The target is a HicB-like antitoxin of toxin-antitoxin system domain-containing protein from Hyphomicrobiaceae.

Target sequence: MGTMKYVGLLDGSGDVWGVMIPDAPGVHGGGATPEEAIADATSALSEVAAMMAAEGSPIANPRPLPIVLADQSVIDHVAFCGATTVMIPLLSDA

Starting minibinder sequence: MPAFFRMRELLGLSDEEFDRLMKLWEELGKENEEARKIYEHAKKNPEDIYYALHTFIRYLERQQ

The two are predicted to dock like this:
């Protein structure tokens, strides 16, 4: 019943914030605040998910947080830029 | 506005600053696998370059 939520990796300082979504490669968000970057990533995820579904290849389901955080590429990314976790809902119209 | 334009605007790099960061990134990629992977991806996917530069700048800030 709940909305699917993807792990997002948020990093930034000052006026430059970014989000990437490990389970949605190529989906990024950016903004002058953490909240803006999260909103931008949320919008980008929705667009990509819709495009993939239209192409007959629906976006994969999100992995649980503990599984994502154990992924070596995620560990490396967090170490590289000091990212923290946020949850990004996959929004779709009814 | 697409995400790569937003990140470009947020970073506000001059052409000279951009070139200097790209050269530094290439050199660090010889000794840091994650920096190298991000650099190589960005060269092949120009729409991701400014997000990638953002993470590289974060990396440099964390090195002191």
């Amino acid at each position: 019943m709940g909305t699917m939520k993807y792990v997002g990796l948020l990093d930034g300082s000052g006026d430059v914030w970014g989000v990437m979504i490990p389970d949605a490669p190529g989906v990024h968000g950016g903004g002058a605040t953490p909240e803006e970057a999260i909103a931008d990533a949320t919008s980008a995820l929705s667009e990509v998910a819709a495009m993939m579904a239209a192409e007959g290849s629906p976006i994969a389901n999100p992995r649980p947080l503990p599984i994502v955080l154990a992924d070596q590429s995620v560990i490396d990314h967090v170490a590289f830029c000091g990212a923290t976790t946020v949850m990004i809902p996959l929004l779709s119209d009814a | 506005m697409p995400a790569f334009f937003r990140m470009r605007e947020l970073l506000g790099l001059s052409d000279e600053e951009f070139d200097r960061l790209m050269k530094l990134w290439e050199e660090l990629g010889k000794e840091n696998e994650e920096a190298r992977k991000i650099y190589e991806h960005a060269k092949k996917n120009p729409e991701d370059i400014y997000y990638a530069l953002h993470t590289f700048i974060r990396y440099l800030e964390r090195q002191q």

All structures and binding effects described here are computed predictions, and none has been measured.

## Step 1: K43L

K43L is predicted to destabilize the complex. Binder K43, in helix 3, has no stable contact with the target, yet with leucine there the model cannot place the binder reliably. The contacts do not explain this result, and the starting design remains the incumbent.

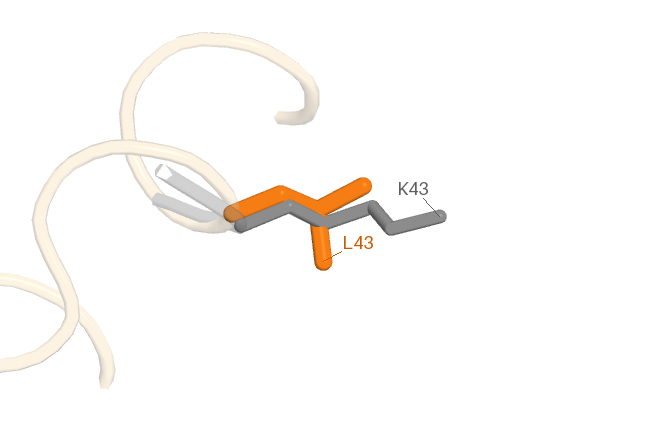
K43L overlaid on the incumbent's pose, with the old side chain gray and the new one orange; target residues, blue in these close-ups, are too distant to appear. Here and below, any dashes link polar atoms that lie close in one sampled model; some don't hold up in repeat predictions, and the text doesn't count them.

## Step 2: D48A

With D48A, the design is less likely to bind, by the model. Binder D48 lies in a loop against target H28, whereas the alanine variant has no dependable binding geometry. Alanine lacks the carboxylate that could accept a hydrogen bond from histidine, which may account for the loss. D48 stays.

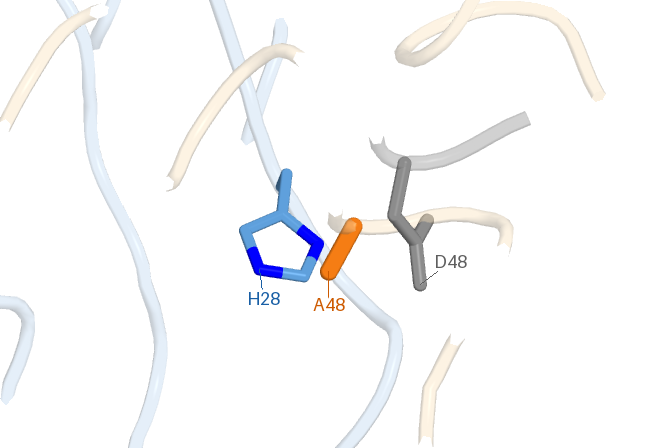
D48A beside target H28.

## Step 3: R6H

The modelled interface deteriorates with R6H. From helix 1 of the binder, R6 lies across target G30 and forms a salt bridge with target D40. Histidine is shorter and mostly uncharged, so it probably cannot sustain that pairing. The variant's placement is uncertain, and arginine is retained.

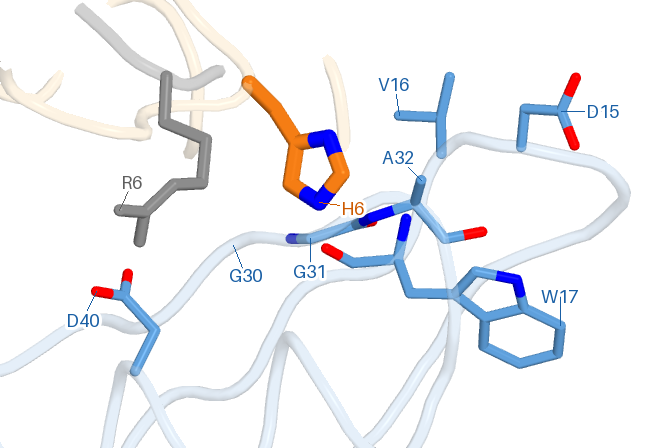
R6H overlaid on the incumbent's pose, near target G30 and D40.

## Step 4: L10K+G12N+R58K

L10K+G12N+R58K is predicted to bind worse, and the set is discarded. In the incumbent, binder L10 covers target G30, G31 and A32, binder R58 meets target G12 and C81, and binder G12 occupies a loop without lasting target contact. The variant yields no trustworthy complex. A charged lysine seems ill suited to the patch under L10, but no single change can be blamed.

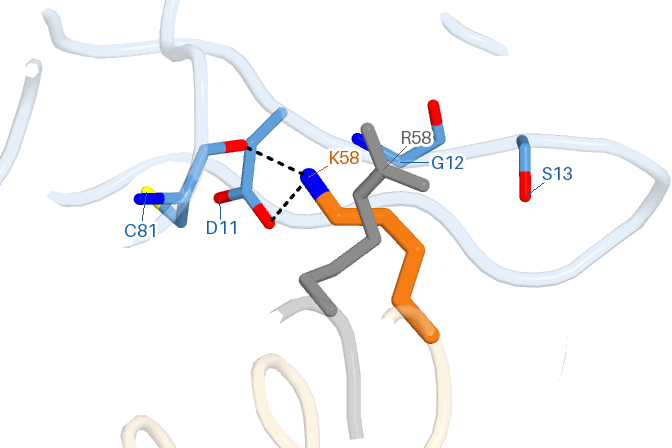
R58K with target D11, G12, S13 and C81.

## Step 5: E34Q

E34Q leaves the design less likely to bind, by the model. Binder E34, in helix 3, touches target F80 and sits near the like charge of target D76. Glutamine should relieve that repulsion, yet the binder no longer settles convincingly on the target. Neutralizing the charge appears insufficient, though the contacts do not say why it does harm. The incumbent stands.

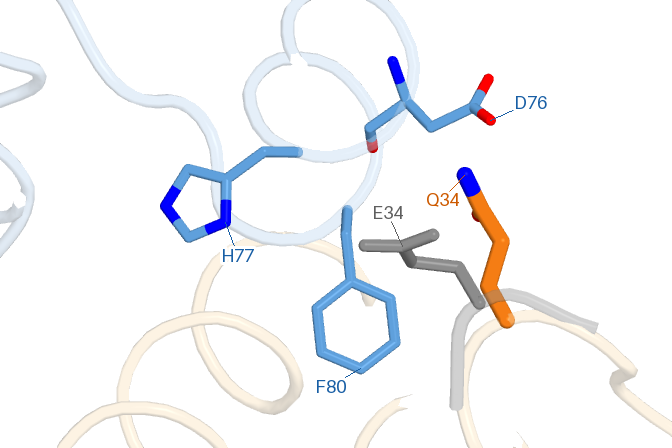
E34Q overlaid on the incumbent's pose, with target D76, H77 and F80.

## Step 6: R58V

R58V leaves predicted binding about the same. Valine in helix 4 touches target G12 and C81 just as arginine does, and binder Y51 gains contact with target H77. In this background, position 58 seems to manage with a short nonpolar side chain and no charge. The change brings no clear advantage and is not adopted.

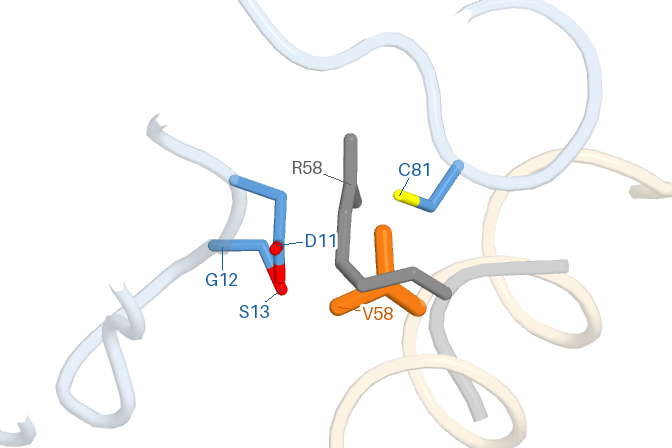
R58V near target G12 and C81.

## Step 7: R62E

R62E is predicted to destabilize the complex. Binder R62 rests against target C81 and G82 at the end of a target helix, while the glutamate variant cannot be positioned with confidence. The exposed carbonyls at a helix's C-terminal end generally favor positive charge, so the reversal is plausibly repulsive. R62 remains.

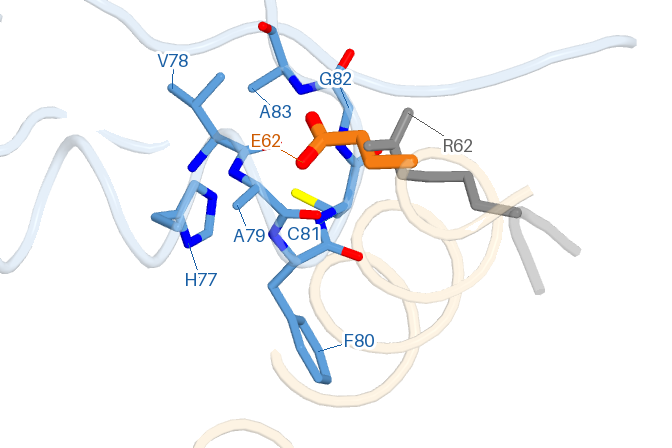
R62E overlaid on the incumbent's pose, beside target A79, C81 and G82.

## Step 8: H54T

The design carrying H54T is predicted to bind worse. Binder H54, in helix 4, hydrogen bonds to target D11 and lies against D11, V16 and W17. With threonine, no reliable arrangement emerges. Its hydroxyl can donate a hydrogen bond, but the side chain probably lacks the reach and flat surface of the ring. Histidine is kept.

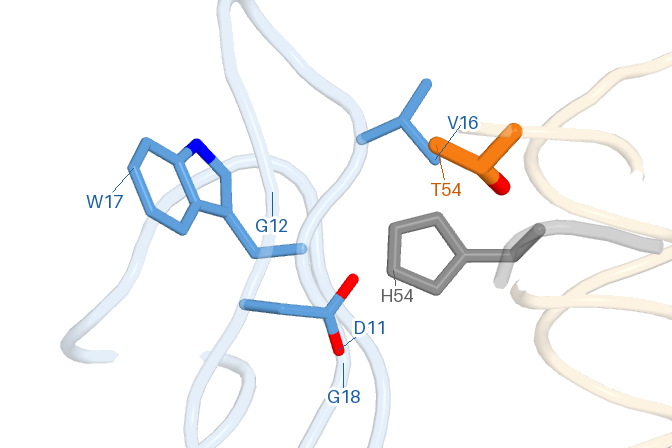
H54T facing target D11, V16 and W17.

## Step 9: L13I+A35V+I38F

With L13I+A35V+I38F, the modelled interface improves greatly, and this design becomes the incumbent. In helix 3, binder I38 contacts only target F80, whereas F38 spreads over D76, H77 and F80. Binder V35 only grazes F80, which A35 contacts more fully, and loop position 13 has no regular target contact before or after.

Elsewhere, binder A3 reaches target H28, binder W25 reaches target F80, and binder Y51 exchanges target V19 for H77. An aromatic ring that covers more of the target helix is the most plausible source of the gain, but the changes arrive together and its share is unknown.

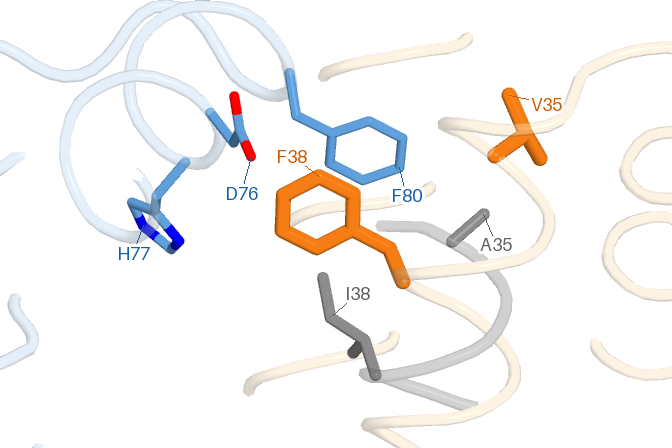
I38F and A35V with target D76, H77 and F80.

## Step 10: L10I+F38G+R58Q

L10I+F38G+R58Q is predicted to destabilize the complex severely. Binder G38 keeps none of the phenylalanine's contacts with target D76, H77 and F80. Binder I10 retains target V16, G30 and G31 but loses A32, while Q58 preserves the contacts with target G12 and C81. Binder R6 also leaves target G30, and binder Y51 gains a hydrogen bond to target D11.

Replacing the ring with glycine, which also weakens helices, is the likeliest cause, although it is not tested alone. None of these changes is carried forward.

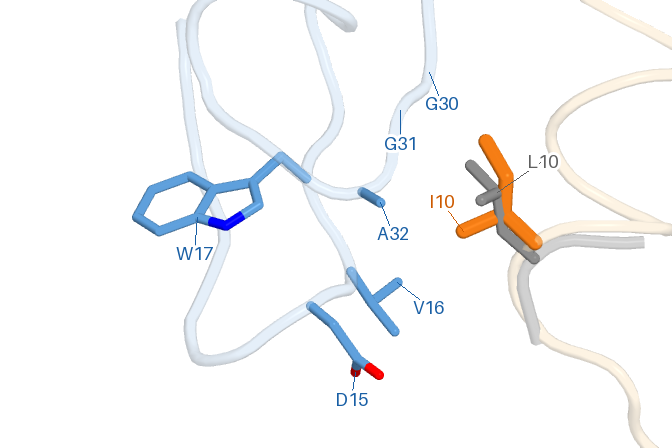
L10I near target V16, G30, G31 and A32.

## Step 11: T55P

By the model, T55P makes binding far less likely. Binder T55 sits within helix 4 against target F80 and C81, and the proline variant has no well-defined position on the target. Proline cannot donate a backbone hydrogen bond and probably distorts the helix that also presents Y51, H54 and R58. The incumbent is unchanged.

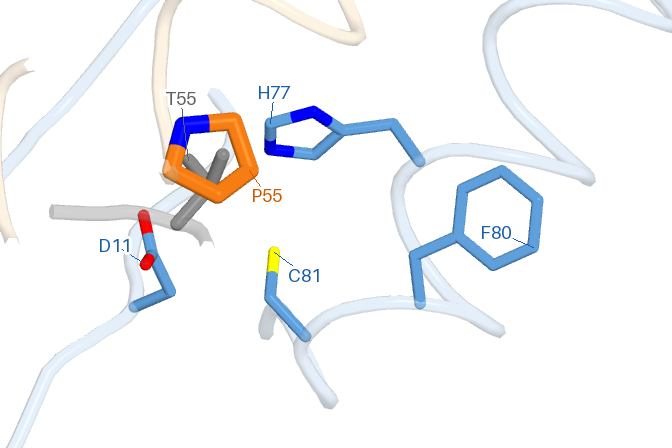
T55P beside target F80 and C81.

## Step 12: M7W

M7W makes no appreciable difference to the modelled interface. Binder M7, in helix 1, only brushes target V16, W17, G18, G29 and G30. Tryptophan lies firmly against them all and hydrogen bonds to target H28. However, binder A3 loses target H28, R6 loses target G30, and Y51 loses target G18. Gains and losses may cancel, and the incumbent keeps methionine.

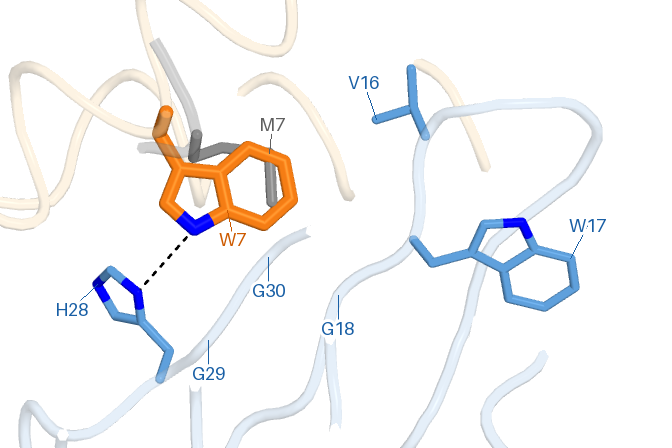
M7W with target V16, W17, G18, H28, G29 and G30.

## Step 13: M7Q

The M7Q variant is predicted to bind far worse and is set aside. Methionine's contacts with the glycine-rich target strands are light, yet with glutamine the model finds no convincing complex. Since tryptophan is tolerated, the position probably needs a largely nonpolar side chain, and a buried amide may lack hydrogen-bonding partners.

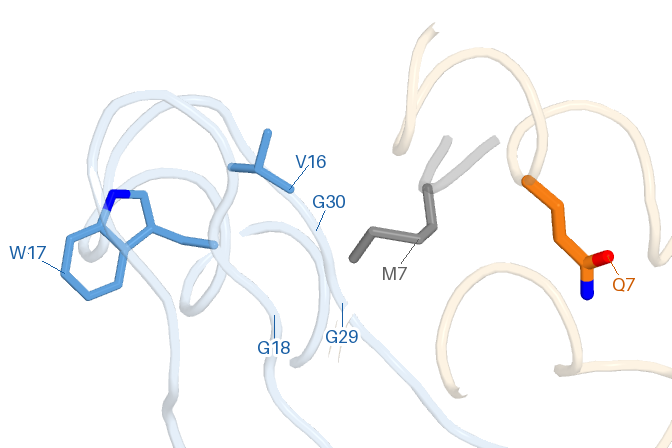
M7Q overlaid on the incumbent's pose, near target V16, W17, G18, G29 and G30.

## Step 14: L11V

The modelled interface deteriorates sharply with L11V. Binder L11, at the end of helix 1, only skims target V16, so its contacts hardly explain why the variant's docking becomes uncertain. Valine is shorter and less favorable in helices, and may disturb the binder's own fold. Leucine stays.

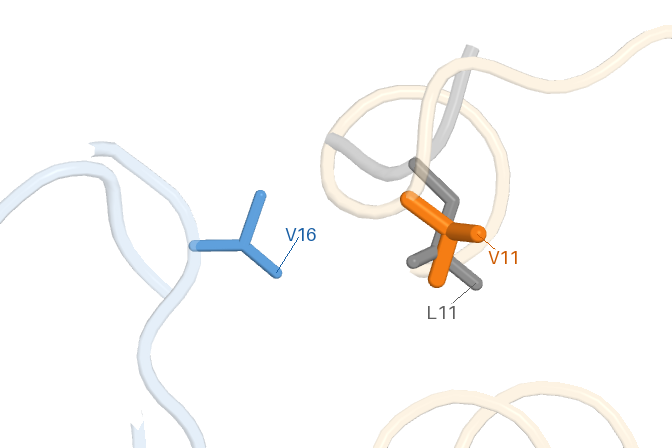
L11V overlaid on the incumbent's pose, beside target V16.

## Step 15: E34L

E34L is predicted to stabilize the complex, and the variant becomes the incumbent. Binder E34 places a negative charge near target D76, while leucine removes it and nestles against D76, A79 and F80. Given the setback with E34Q, the benefit probably depends on added nonpolar contact, although glutamine was tried in an earlier background.

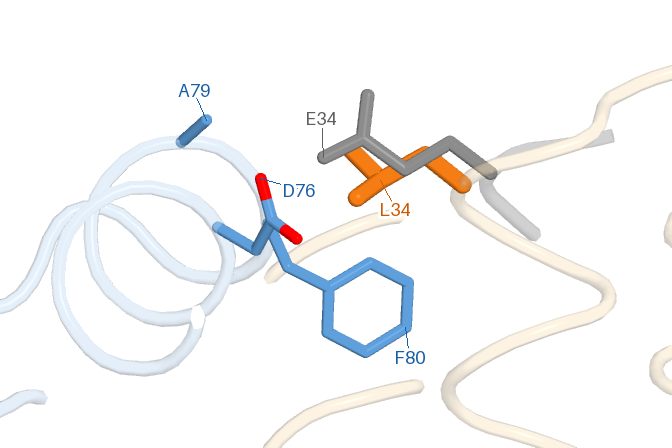
E34L with target D76, A79 and F80.

## Step 16: M7W

Made on the incumbent that now contains L34, M7W is predicted to bind better and is carried forward. Methionine's faint contacts give way to a ring lying over target G18, G29 and G30, with a hydrogen bond to target H28. Glycines leave the strand backbone exposed, which suits a flat indole. Binder R58 gains a salt bridge with target D11, while binder L10 loses target A32 and binder Y51 loses target G18 and M20.

The same change is neutral in step 12. Here binder R6 does not lose target G30 and a salt bridge appears, which may explain the difference, though the contacts show no direct link to L34.

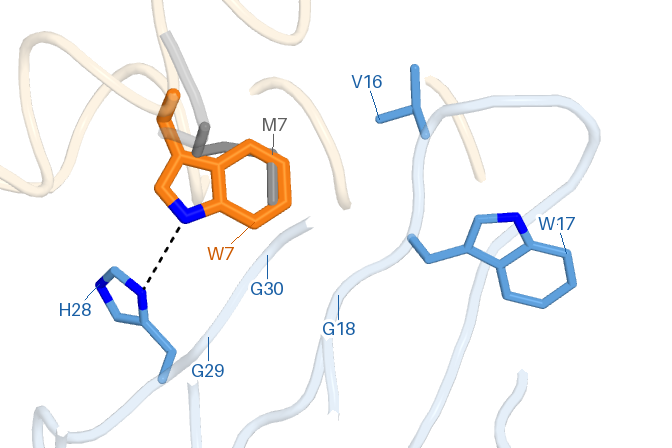
M7W with target G18, H28, G29 and G30.

## The final design and what the target favors

The best design carries M7W+L13I+E34L+A35V+I38F. It is predicted to bind far better than the start, and its interface is modelled with confidence.

Final sequence: MPAFFRWRELLGISDEEFDRLMKLWEELGKENELVRKFYEHAKKNPEDIYYALHTFIRYLERQQ

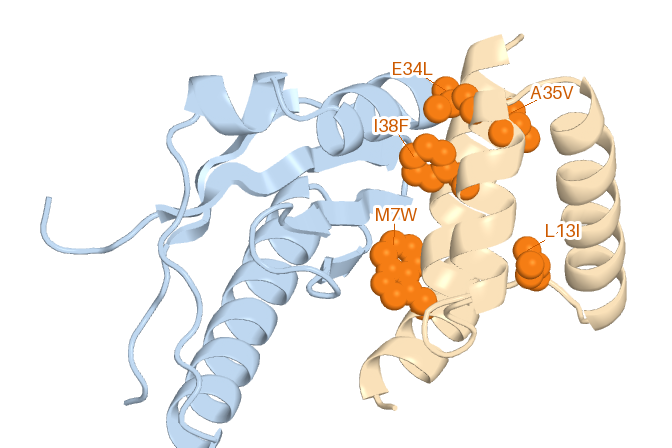
The final complex, with the target pale blue, the binder pale orange and the side chains that differ from the start as orange spheres.

The predictions favor nonpolar cover for two target surfaces. On the helix around target F80, they favor leucine at binder position 34 and an aromatic ring at 38, supported by binder W25, T55, F56 and Y59. Over the glycine-rich strands, they favor tryptophan at position 7, depending on background, with the binder's leucines retained at 10 and 11.

Polar contacts complete the modelled interface. Binder R6 pairs with target D40, K37 with target D76, D48 with target H28, H54 and R58 with target D11, and R62 with the backbone of target A79. Of these, 6, 48, 54 and 62 each suffer from the substitution tried, whereas 58 tolerates valine in the starting design.

The predictions disfavor glutamine at binder positions 7 and 34, negative charge at 62, proline within helix 4 and probably the loss of the ring at 38. They also caution against treating positions with little or no target contact, such as 11 and 43, as free to change.